Replacements in an antibody Fv directed at a SWIM-type domain-containing protein

The target was a SWIM-type domain-containing protein from Eubacteriales.

Target sequence: MLRKLLGKVEAGRFGRALAGLQAGWQWEVRHRVFVARGVELRGKVKYSSKVYSVSISPKGASCSCDDFINRGVLCMHIAFVAMAELSHEAAERSAHRQVQEVRAGQ

Starting Fv, numbered sequentially along each chain: VH: EVKLEESGGGLVQPGGSMKLSCVASRFTLENIWVNWVRQSPEKGLEWVAQIDSEFNDYATHYAESVKGRFTISRDDSKSSVYLQMNNLRAEDTGIYYCTGPEFINWGQGTLVTVSA VL: DIVMTQAAPSVPVTPGESVSISCRSSKSLLYNNRNSYLYWFLQRPGQSPQLLIYRDDTRASGVPDRFSGSGSGTAFTLRISRVEAEDVGVYYCMQELQNPNTFGAGTKLELK

All complexes were computer models, and the binding outcomes drawn from them were predictions, not measurements.

1. The first mutant carried heavy-chain T28S. The threonine, in CDR-H1, had a main-chain hydrogen bond with target R71, and its hydroxyl also bonded to that residue's backbone. The replacement was predicted to improve binding, and the mutant became the working design. Serine kept only the main-chain bond, so the hydroxyl's bond appeared dispensable, although the local contacts did not explain the gain.

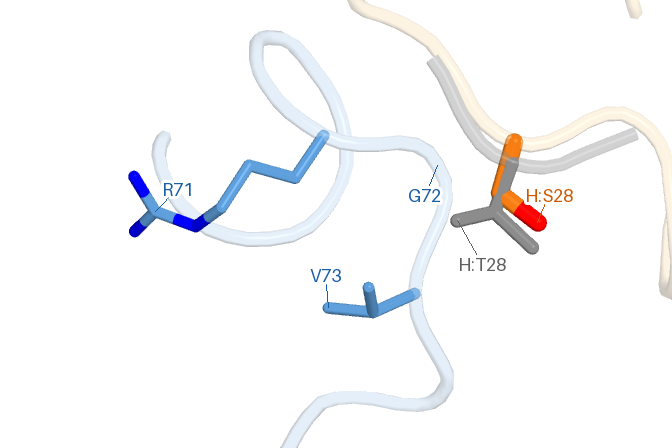
Heavy-chain T28S beside target R71, G72 and V73, with the old side chain in gray, the new one in orange and target residues in blue. Throughout, dashed lines are the polar contacts of just the one model drawn; the text follows the consensus of the predictions, so the two can differ.

2. Heavy-chain F55W replaced a CDR-H2 phenylalanine that lay against target K4, L5 and K8. The modelled interaction got stronger, and W55 was kept. Tryptophan held on to target L5 and reached P58, G60, A61 and L74. Its larger ring probably covered this mostly nonpolar patch well enough to outweigh the loss of polar links from heavy-chain E30 and N31 to target K8.

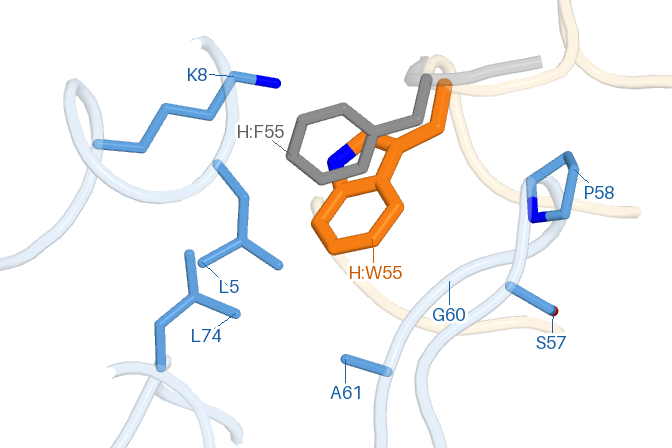
Heavy-chain F55W among target L5, K8, P58, G60, A61 and L74.

3. Heavy-chain W55F was combined with heavy-chain E102N. The tryptophan had covered the patch around target L5, and the CDR-H3 glutamate had hydrogen-bonded to target S62. This mutant ranked far worse than the working design and was dropped. Phenylalanine returned toward target K4 and K8, asparagine kept the bond to S62, and light-chain R34 lost its salt bridge to target E28. Undoing the previous gain probably contributed, as removing the charge may have, but the two effects were not separated.

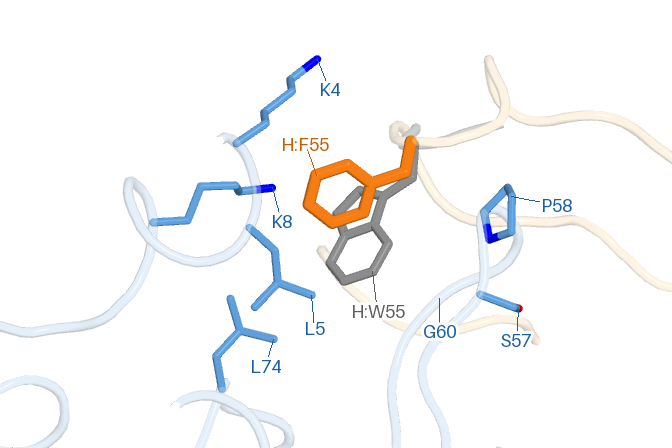
Heavy-chain W55F with target K4, L5, K8 and P58.

4. Heavy-chain D57E lengthened a CDR-H2 side chain that formed a salt bridge with target R37. Predicted binding was essentially unchanged, and D57 stayed. Glutamate preserved the bridge and also leaned against the arginine, suggesting that either acid could supply the charge pairing and that extra contact added little.

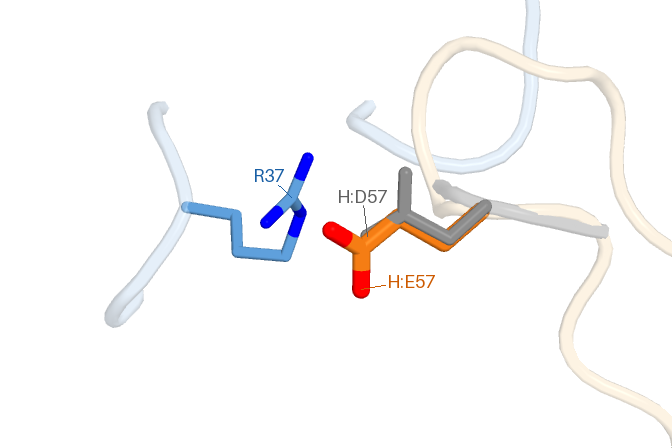
Heavy-chain D57E next to target R37.

5. Heavy-chain E102D was paired with light-chain N35A. The glutamate had bonded to target S62, whereas the CDR-L1 asparagine had no persistent partner in the working design. Together they were predicted to stabilize the complex, and both were carried forward. Aspartate still bonded to target S62, light-chain A35 made a backbone hydrogen bond with target R30, and light-chain R55 gained a bond to target S53. A shorter acid may have held the same contact with less flexibility, but neither replacement could be credited alone.

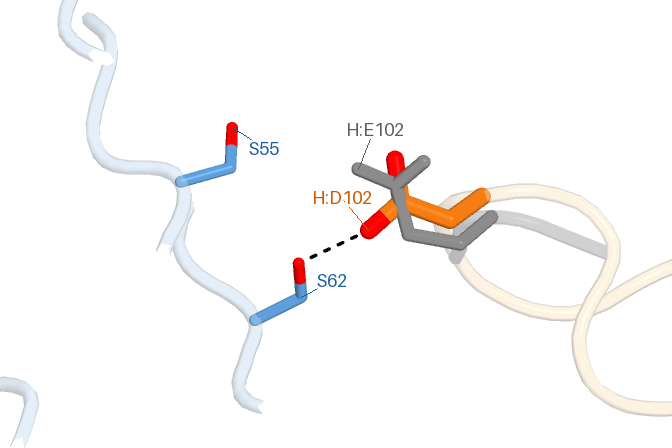
Heavy-chain E102D near target S55 and S62.

6. Light-chain L97Y changed a CDR-L3 leucine that made no lasting contact with the target. The mutant ranked about level with the working design and was not adopted. Tyrosine found no partner either, so this position probably lay outside the binding surface.

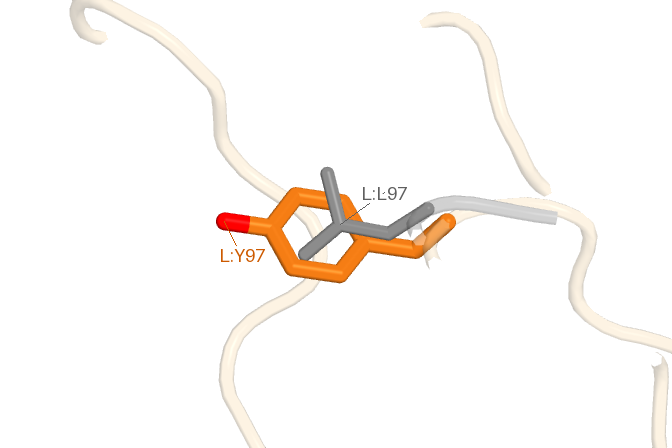
Light-chain L97Y, with no target residue near enough to be drawn.

7. Heavy-chain I32V was introduced with light-chain P100S. The CDR-H1 isoleucine had rested on target F68, while the CDR-L3 proline had no regular contact. The pair was expected to help binding and joined the working design. Valine stayed on target F68, which heavy-chain I104 now touched as well, and the new serine remained unengaged. The smaller side chain may have let the loops settle around the target's ring, though an indirect effect of removing the proline was also possible.

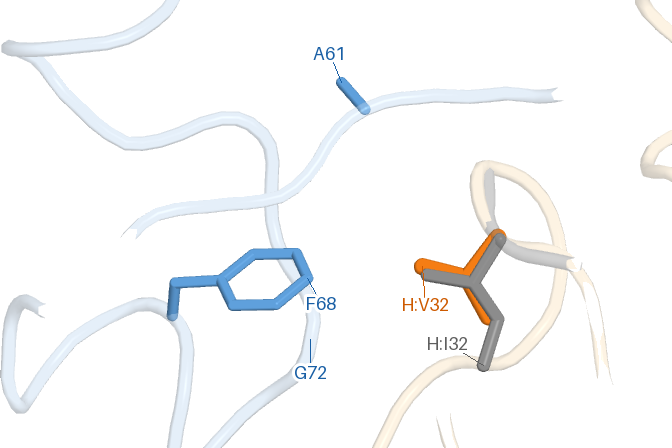
Heavy-chain I32V with target A61, F68 and G72.

8. Heavy-chain V32Y put an aromatic ring in place of the valine touching target F68. The modelled interaction became much weaker, so V32 was retained. Tyrosine contacted target F68 and G72, but heavy-chain F27 came away from target F68 and I69, and heavy-chain S28 lost its main-chain bond to target R71. The ring probably crowded a tight space and displaced the neighbouring part of CDR-H1.

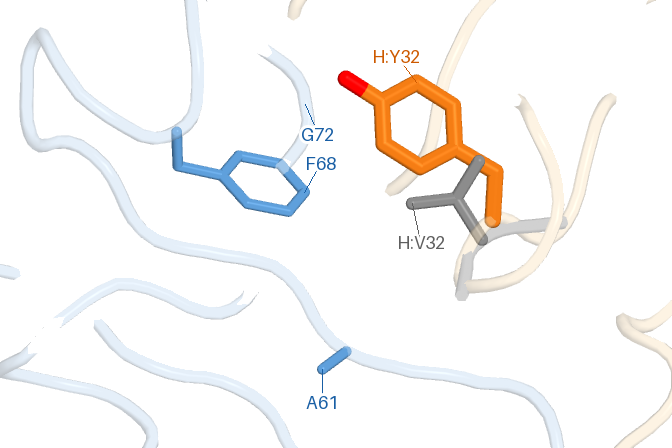
Heavy-chain V32Y with target A61, F68 and G72.

9. Heavy-chain S28N and W55I were made together. The serine had shared a main-chain bond with target R71, and the tryptophan had covered target L5, G60, A61 and L74. The combination was predicted to impair binding and was discarded. Asparagine kept the bond and touched target G72, while isoleucine reached only target L5 and P58. Reduced coverage of the patch was the likelier cause, though it was not isolated, and renewed polar links to target K8 evidently did not compensate.

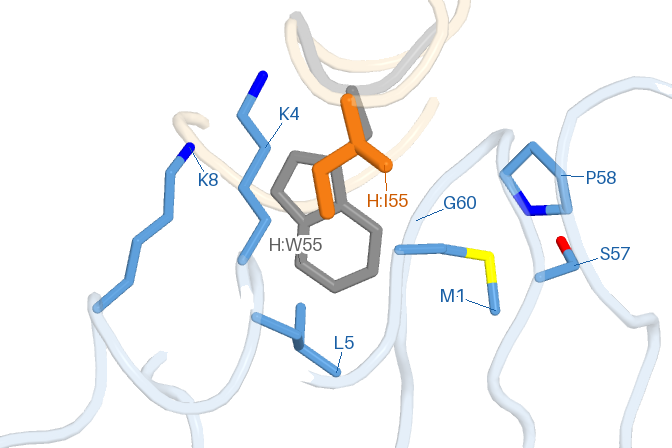
Heavy-chain W55I among target L5, K8, P58 and G60.

10. Heavy-chain D102A removed the carboxylate that hydrogen-bonded to target S62. This mutant ranked worse, leaving D102 in place. Alanine only grazed the target serine, and its inability to accept a side-chain hydrogen bond probably accounted for the decline.

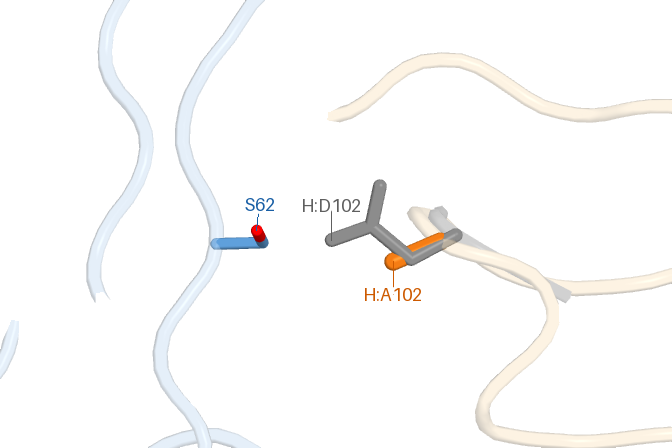
Heavy-chain D102A beside target S62.

11. Light-chain R55Y replaced a CDR-L2 arginine that lay against the similarly charged target R42 and bonded to target S55 and S62. No clear change in binding was predicted, and the arginine was kept. Tyrosine still rested on target R42, which gained a salt bridge with heavy-chain D102. Better charge pairing may have been cancelled by the loss of the hydrogen bonds to the serines.

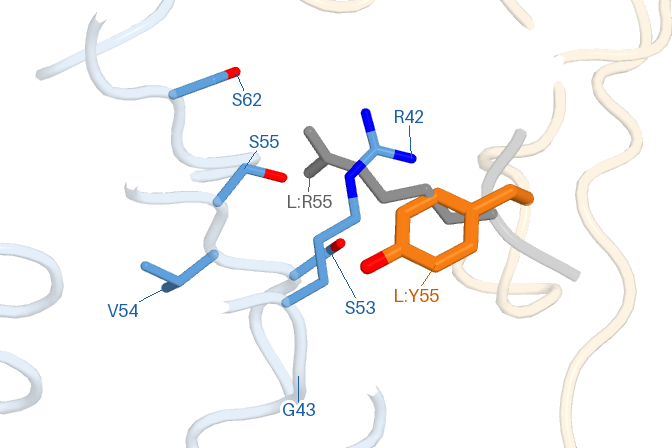
Light-chain R55Y near target R42, S53, S55 and S62.

12. Heavy-chain S28Q altered the residue whose main chain bonded to target R71. The modelled interaction was about as strong as before, and S28 remained. Glutamine made the same bond, as threonine, serine and asparagine had, consistent with a backbone contact that tolerated several polar side chains.

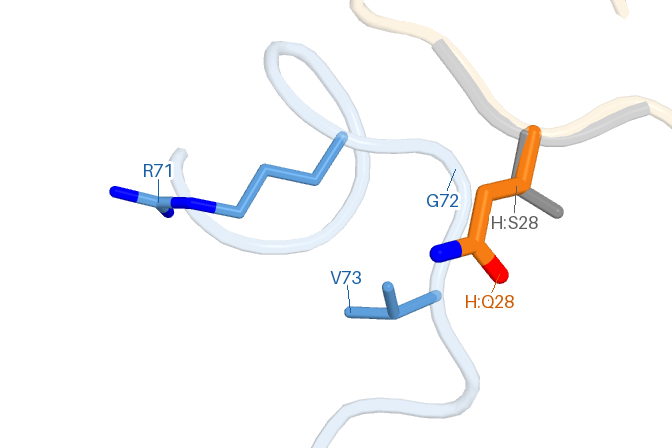
Heavy-chain S28Q beside target R71, G72 and V73.

13. Heavy-chain P101G removed a CDR-H3 proline that sat against target F68. The replacement was expected to hurt binding and was not kept. Glycine lost that contact and merely brushed target S62. Although heavy-chain N105 gained a bond to the backbone of target I69, the missing nonpolar surface and a looser loop probably cost more.

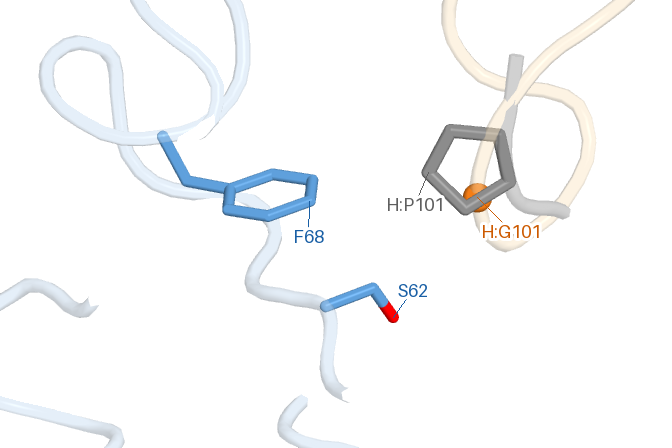
Heavy-chain P101G with target S62 and F68.

14. Heavy-chain W33F changed the CDR-H1 tryptophan lying along target K59, G60 and A61. It was predicted to destabilize the complex, so W33 stayed. Phenylalanine reached only target K59, and heavy-chain I104 lost touch with target F68. The smaller ring apparently could not span this stretch, where small target residues left room for a broad, flat side chain.

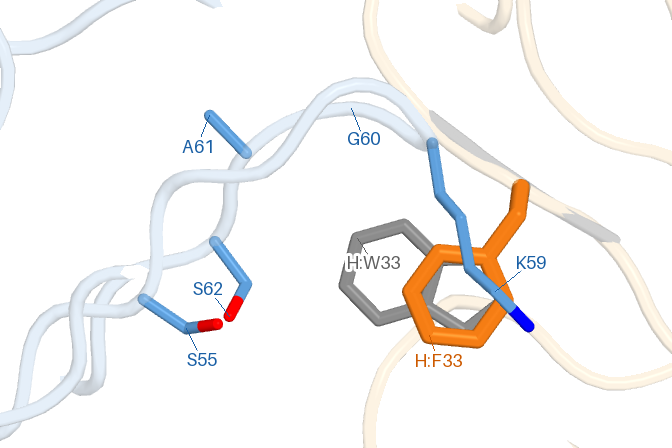
Heavy-chain W33F along target K59, G60, A61 and S62.

15. Heavy-chain V32E was combined with heavy-chain S53F. The valine had touched target F68, and the CDR-H2 serine had bonded to the backbone of target K59 through both its main chain and its hydroxyl. The mutant ranked far worse and was set aside. It could not be placed reliably on the target, so its contacts were unknown. A charge in a nonpolar site and a bulky ring in place of a small bonding residue were both plausible causes.

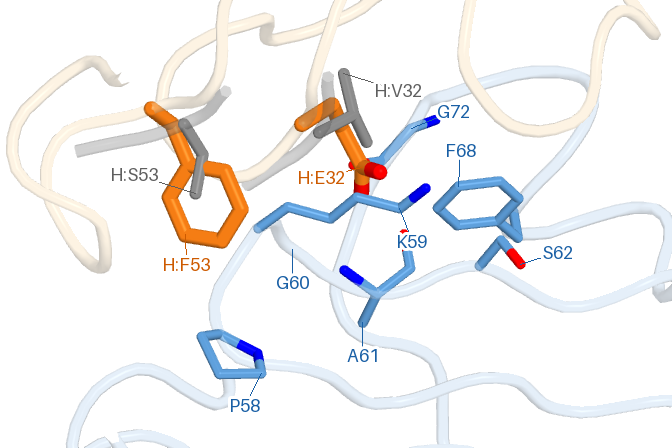
Heavy-chain S53F and V32E, laid onto the working design's pose, near target P58, K59, A61 and F68.

16. Heavy-chain P101V was tested with light-chain N99M. The proline had contacted target F68, while the CDR-L3 asparagine had no stable partner. The modelled interaction weakened, and neither replacement was adopted. Valine touched target S62 and F68, and methionine scarcely reached target K59. Meanwhile, heavy-chain W33, N56 and I104 lost their packing against target A61, P58 and F68, respectively. Taken with the glycine mutant, this suggested that proline helped to shape the loop, although the methionine could have contributed to the decline.

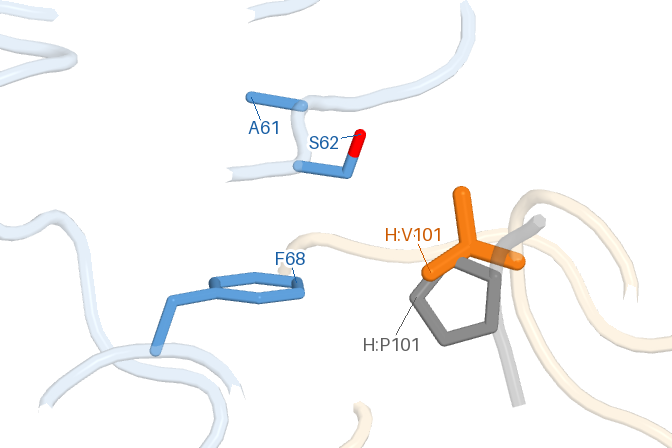
Heavy-chain P101V with target A61, S62 and F68.

The best design overall was mutant 7, which ranked far better than the starting Fv and had a confidently predicted interface. It carried heavy-chain T28S, I32V, F55W and E102D, together with light-chain N35A and P100S.

Final Fv: VH: EVKLEESGGGLVQPGGSMKLSCVASRFSLENVWVNWVRQSPEKGLEWVAQIDSEWNDYATHYAESVKGRFTISRDDSKSSVYLQMNNLRAEDTGIYYCTGPDFINWGQGTLVTVSA VL: DIVMTQAAPSVPVTPGESVSISCRSSKSLLYNNRASYLYWFLQRPGQSPQLLIYRDDTRASGVPDRFSGSGSGTAFTLRISRVEAEDVGVYYCMQELQNSNTFGAGTKLELK

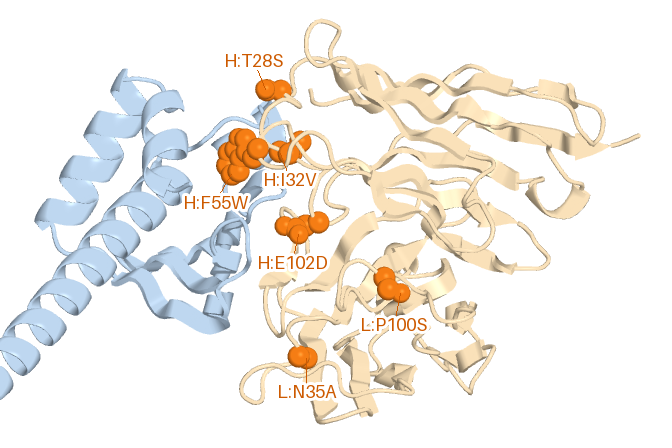
The final complex, with the target in pale blue, the Fv in pale orange and side chains that differ from the start as orange spheres.

For this target, the predictions favored tryptophan at heavy-chain positions 33 and 55, the first lying along target K59 to A61 and the second covering the patch around target L5 and L74. Around target F68 they favored a compact nonpolar residue at heavy-chain 32 and proline at heavy-chain 101, with heavy-chain F27 and I104 completing the packing. The preferred polar residues were a short acid at heavy-chain 102 facing target S62, either acid at heavy-chain 57 facing target R37, and serine or glutamine at heavy-chain 28. Main-chain bonds from heavy-chain S28, N31, S53 and N56 tied the loops to the target backbone. Light-chain D56, D57 and E96 paired with the basic target residues R30, R42, K44 and K59, although these acids were never varied.

The predictions disfavored smaller side chains at heavy-chain 33 and 55, a bulky ring at heavy-chain 32, and loss of the heavy-chain proline at 101 or the hydrogen bond at 102. Charge at heavy-chain 32 combined with bulk at heavy-chain 53 also fared poorly. Overall, they favored covering the target's nonpolar patches as fully as possible without disturbing the backbone hydrogen bonds beside them.